Side-chain replacements in a minibinder against an Mth938-like domain

The binder covers a surface of the Mth938-like domain-containing protein from Pseudomonadota formed by a helix, two neighbouring strands and their loops, with hydrophobic side chains in the middle and charged ones around them. All structures and binding outcomes described here come from computation, not measurement.

Target sequence: MKYNLEQAPTIHTVHSFGWDSVRIGASLQLRSFIVTPDALYADWSAQVGVPLTSEDLAPLQKLGADIILIGTGPEQCLPDMAPFRAFVDRGQSIEFMSSTAACRTYNILAIEQRKVAAGIILPLGMKP

Starting binder, 81 residues: GRFADALRDEDLSLEEFRALLRVLIKLFSKSSGEGSVSHRVITSMLAEVRDAIKNGKDPSDAVEEFREEYVEVVDEIFERQ

Initially, binder helix 1 lies against target I108, L109, I111 and E112. Helix 2 crosses target M97, I67 and L69, with salt bridges to target R104 and E95. Replacements are always in the binder, and each variant is built from and compared with the running best.

F3L+A6V+L20Q+K30S ranks worse than the start. Binder F3, A6 and L20 all originally touch target I108, and K30 hydrogen-bonds to the target G91 backbone. The variant cannot be placed reliably. Less hydrophobic cover for I108 is a plausible cause, but the four effects cannot be separated.

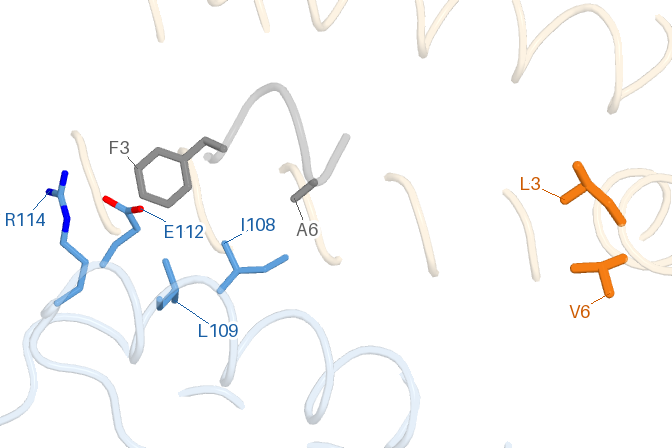
F3L and A6V, laid onto the earlier design's pose near target I108, L109, E112 and R114, with old side chains gray, new ones orange and target residues blue. Here and below, any dashes link polar atoms that lie close in one sampled model; the text follows the consensus of the predictions, so the two can differ.

L20F+T43K is predicted to bind more tightly and becomes the running best. In helix 2, the larger F20 keeps leucine's contact with target I108 and also reaches T105, while position 43 stays off the interface. Binder E10 gains hydrogen bonds to target R104 and N107, although contacts of binder A6 with I108 and V23 with L109 disappear. The ring may fill the hydrophobic patch better, but it is not tested alone.

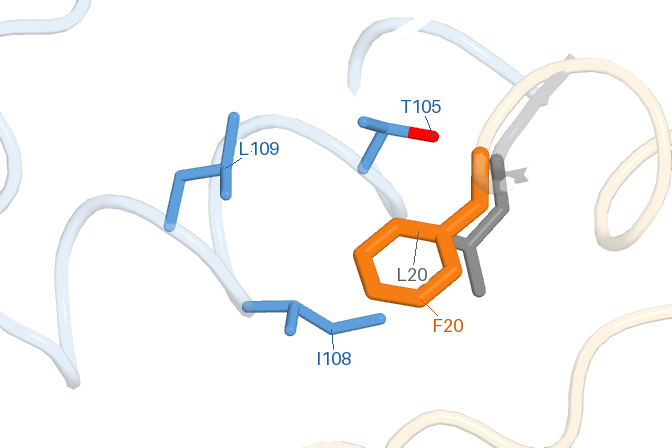
L20F beside target T105, I108 and L109.

R22E ranks far worse. Binder R22 forms a salt bridge with target E95 and hydrogen bonds to target Q76 and the F96 backbone. Glutamate cannot donate these bonds and would face a like charge, which may explain why no dependable complex emerges.

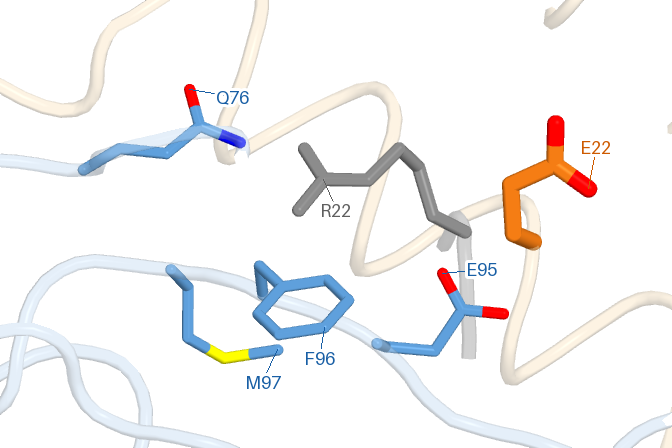
R22E with target Q76, E95, F96 and M97.

For E16T, the predicted effect is negative. Binder E16, in helix 2, pairs with target R104, hydrogen-bonds to T100 and rests against A101. Threonine probably lacks the reach and charge for this arrangement, and the variant's placement is uncertain.

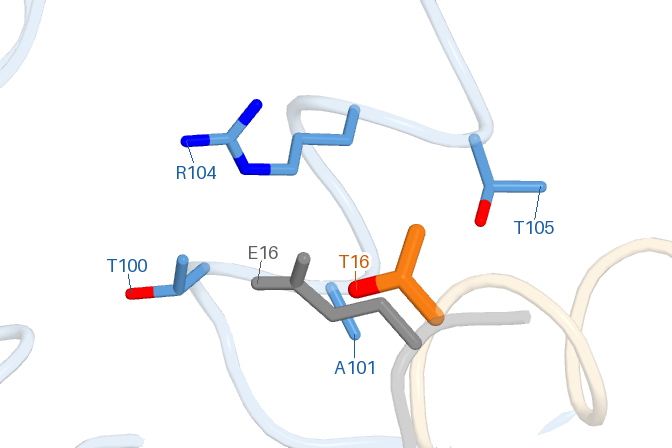
E16T near target T100, A101 and R104.

E10Q is expected to be a stronger binder and is carried forward. At the end of helix 1, both residues touch target R104, N107 and I108 and hydrogen-bond to N107 and, through the backbone, to R104. These unchanged contacts do not explain the gain, though a neutral amide may be easier to bury partially.

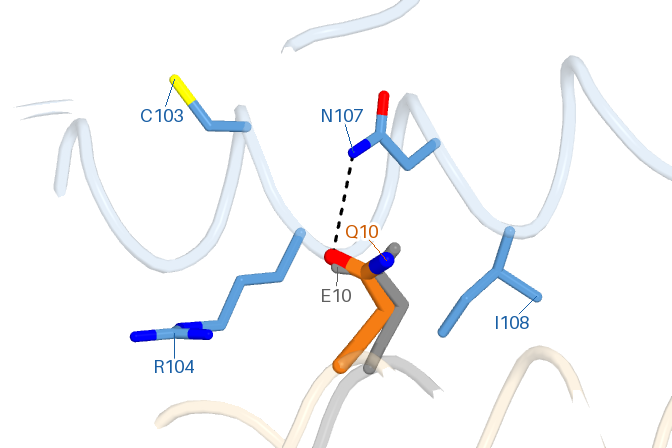
E10Q beside target R104, N107 and I108.

D11G ranks about the same, so the running best keeps its aspartate. Either residue only grazes target R104 from this binder loop, suggesting that the side chain contributes little.

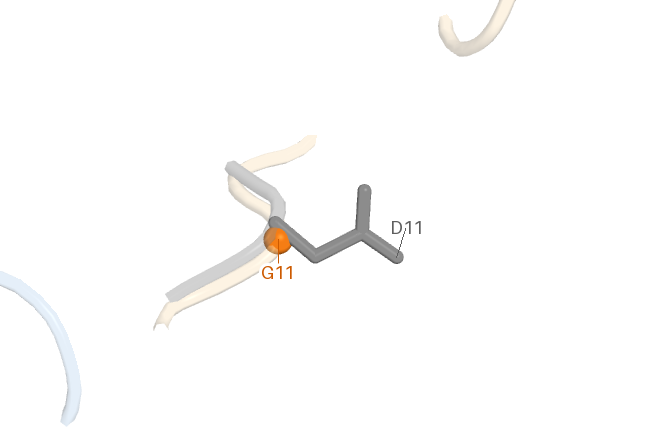
D11G, with no target residue near enough to draw.

A6L+K26T+S29L+E76R ranks better and is the new running best. Binder A6 touches only target I111, whereas L6 spans I108, I111 and E112. T26 hydrogen-bonds to target E95, giving up lysine's salt bridge there, its S93 contact and its bond to the I94 backbone. Binder positions 29 and 76 make no lasting target contact. Among other shifts, binder L27 reaches target D66 and binder M45 reaches E112, while R22 loses its bond to target Q76. Wider hydrophobic coverage may help, but no single replacement can be credited.

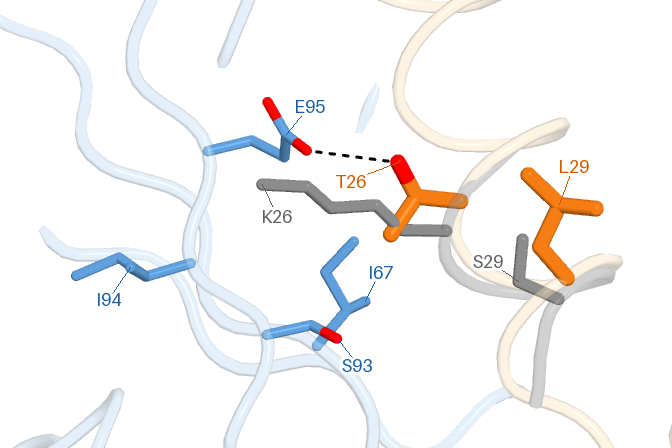
K26T and S29L near target I67, S93, I94 and E95.

F3I is predicted to bind more weakly. The phenylalanine in helix 1 lies against target I108 and E112, but isoleucine retains only E112. Binder F78 also takes the place of M45 against E112. The shorter, branched side chain seems unable to cover I108 from here.

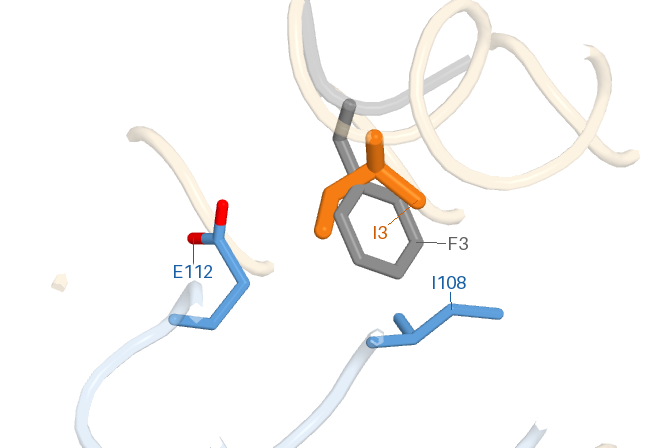
F3I beside target I108 and E112.

F17A+L27I+V41Q+Y70W has a strongly negative predicted effect, and its position on the target is unresolved. Of the original residues, only binder L27 is well engaged, touching target D66, I67 and L109; V41 brushes R114, and F17 and Y70 have no persistent target contact. Either a poorer fit at position 27 or a disturbed binder fold could be responsible.

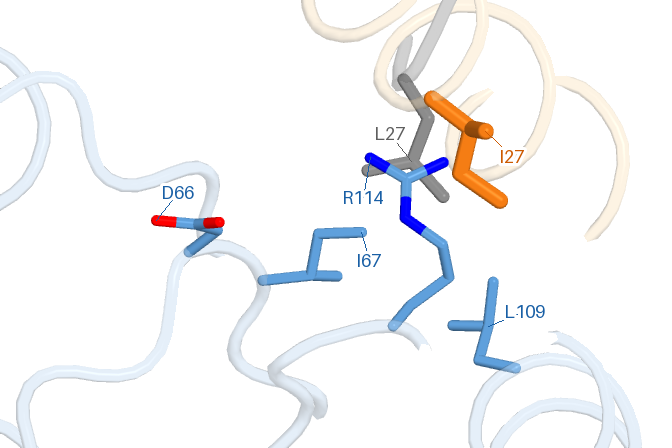
L27I among target D66, I67, L109 and R114.

E16P+R22K ranks far worse and yields no trustworthy complex. Proline removes the salt bridge to target R104 and may distort helix 2. Lysine preserves the charge facing target E95, but may not bond to both E95 and the F96 backbone as arginine's broader tip does. The two effects are not separated.

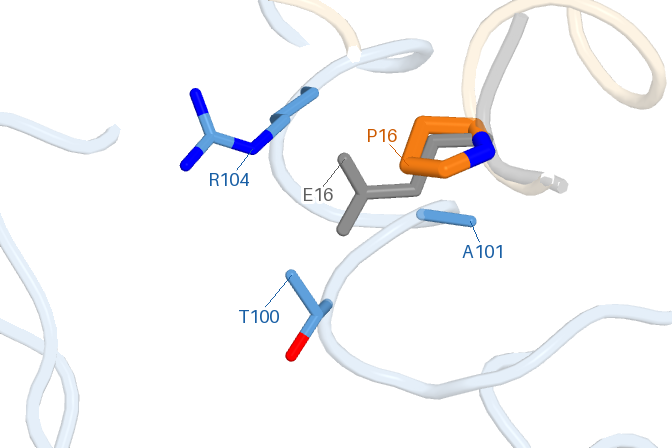
E16P near target T100, A101 and R104.

Q10E+L27I is expected to be a much weaker binder. Q10 meets target R104 and I108, and L27 meets D66, I67 and L109, but the variant cannot be positioned with confidence. Glutamate reverses an earlier gain, yet earlier designs accommodated it. With L27I present in two unresolved variants, suspicion also falls on isoleucine's branching close to the backbone.

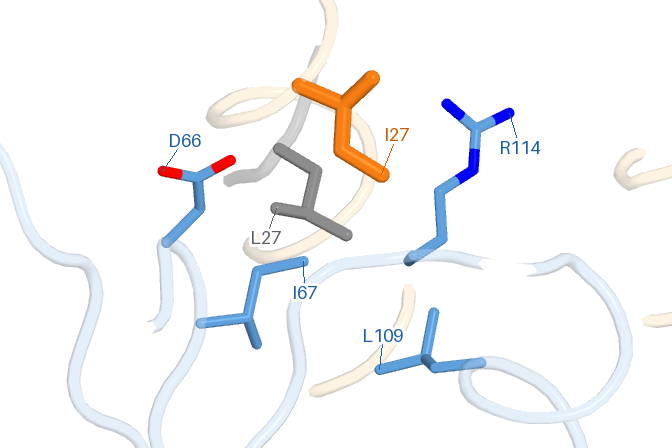
L27I with target D66, I67, L109 and R114.

With N55E, the predicted effect is positive, and the replacement is kept. Neither residue at this helix 3 position touches the target consistently, so the contacts offer no explanation.

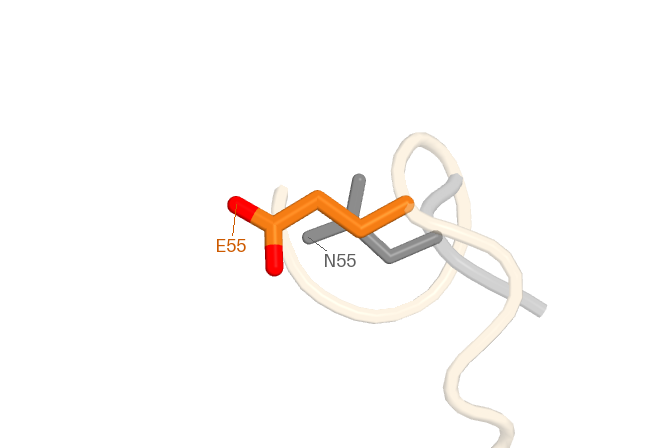
N55E, too far from the target for any of its residues to be drawn.

L7V+A47Q ranks better and takes over as the running best. In helix 1, leucine only skims target I108, while the smaller valine settles against it. Position 47 remains off the interface, and contacts of binder F20 with target T105 and binder V41 with R114 are lost. A closer fit at I108 is a possible reason, though L7V is not isolated.

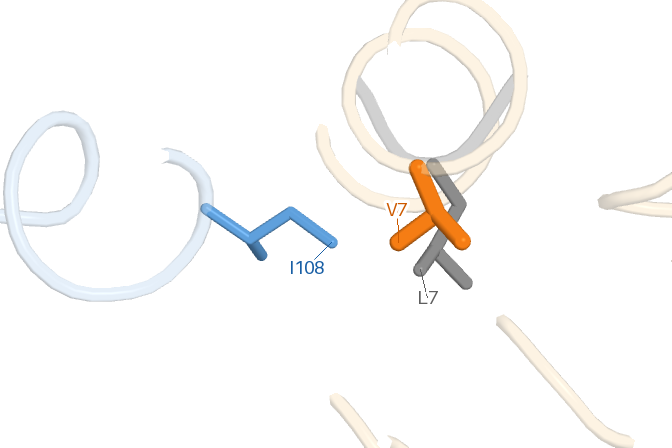
L7V next to target I108.

E69R is predicted to bind much more weakly. This helix 4 position has no lasting target contact with either residue, yet binder L27, K30 and M45 lose their contacts with target D66, G91 and E112, respectively. Binder Q10 and F20 regain R104 and T105. The charge reversal may shift the binder indirectly.

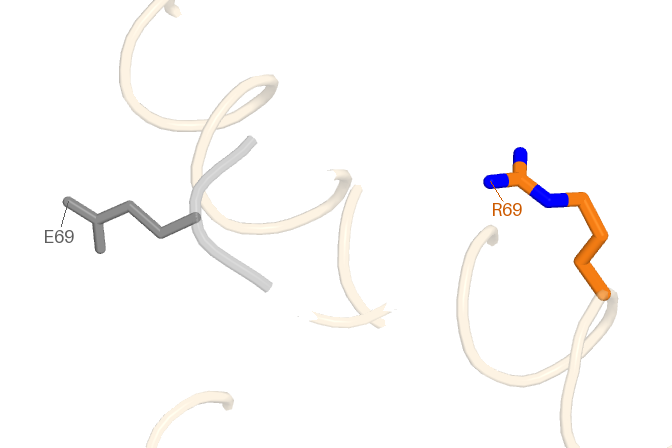
E69R, with the old binder laid onto the new pose and no target residue close enough to draw.

R22F+L27N ranks far worse, with no reliable placement. Phenylalanine cannot make arginine's polar bonds to target E95 and the F96 backbone, and asparagine would put a polar group against target I67 and L109. Either mismatch could account for the result.

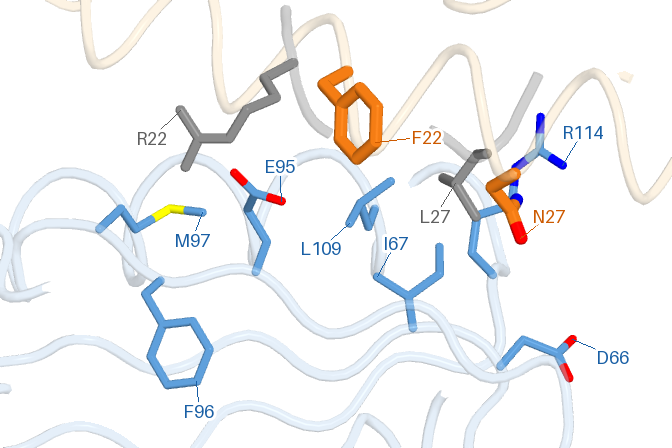
R22F and L27N with target D66, I67, E95, F96 and L109.

The predicted effect of A4R is strongly negative. This helix 1 position makes no sustained target contact before or after, so the contacts leave the drop unexplained.

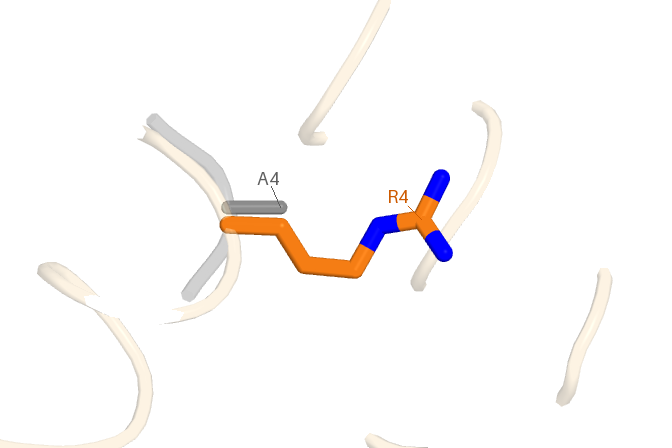
A4R, with no target residue within drawing distance.

R2K+K30E is expected to be a far weaker binder. Position 2 has no stable target contact here with either residue. E30 loses lysine's hydrogen bond to the target G91 backbone and only grazes S93, while binder L27 leaves target D66. Losing a donor and adding negative charge near D66 may be the cause, though R2K could contribute.

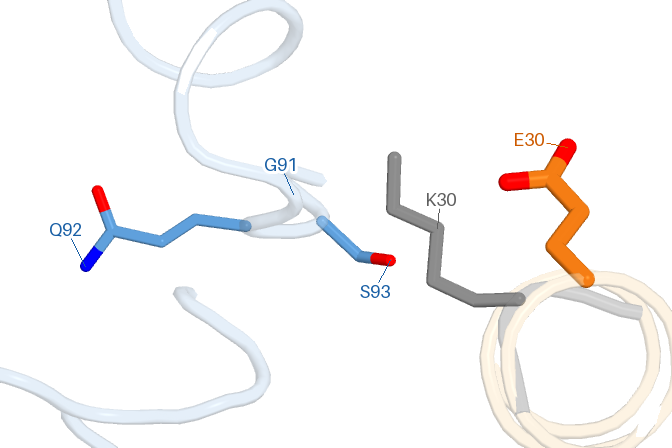
K30E near target G91, Q92 and S93.

L12M+T26K ranks far worse. In the binder loop, methionine touches target R104 as leucine does. K26 restores the salt bridge to target E95, the S93 contact and the bond to the I94 backbone, and binder R22 regains target Q76. However, threonine's contact with target I67 is lost, as is that of binder L27 with D66. Extra polar bonds thus do not ensure a better rank, although either replacement may be responsible.

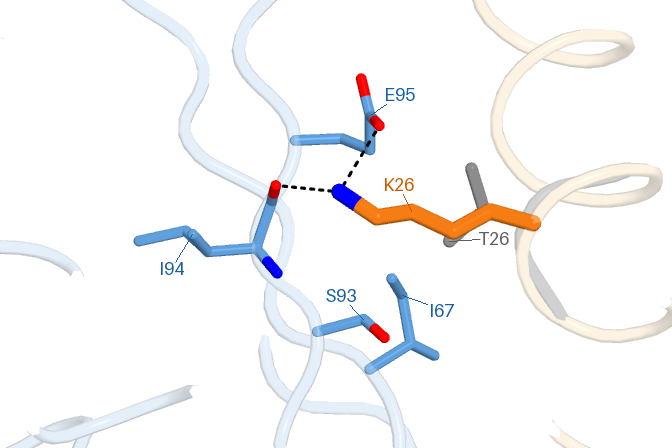
T26K with target I67, S93, I94 and E95.

The overall best is the design reached with L7V+A47Q, carrying A6L+L7V+E10Q+L20F+K26T+S29L+T43K+A47Q+N55E+E76R relative to the start. It ranks far better than the start, and its interface is predicted with confidence.

Final binder: GRFADLVRDQDLSLEEFRAFLRVLITLFLKSSGEGSVSHRVIKSMLQEVRDAIKEGKDPSDAVEEFREEYVEVVDRIFERQ

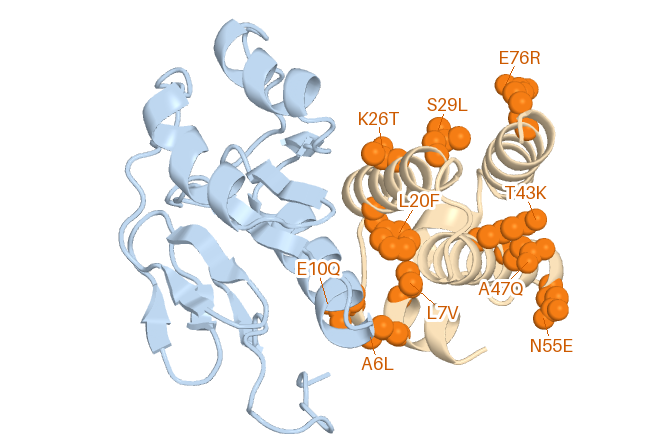
The final complex, with the target pale blue, the binder pale orange and side chains that differ from the start as orange spheres.

For this target, the predictions favor a hydrophobic centre with specific polar partners around it. Binder F3, L6, V7 and F20 surround target I108, with the aromatic ring at position 3 preferred to isoleucine. Binder A19, V23 and L27 extend the cover over target M97, I67, L69 and L109. At the edges, single replacements support glutamate at 16 facing target R104, arginine at 22 facing E95 and the F96 backbone, and glutamine at 10 beside N107. Threonine at 26 and a lysine donor at 30 appear favorable, but only on evidence from combined replacements.

The predictions argue against acidic residues at binder position 22 and probably 30, against losing the glutamate at 16, and, less directly, against isoleucine or asparagine at 27. Positions away from the interface also matter: glutamate at 55 is favored, whereas arginine at 4 or 69 is best avoided.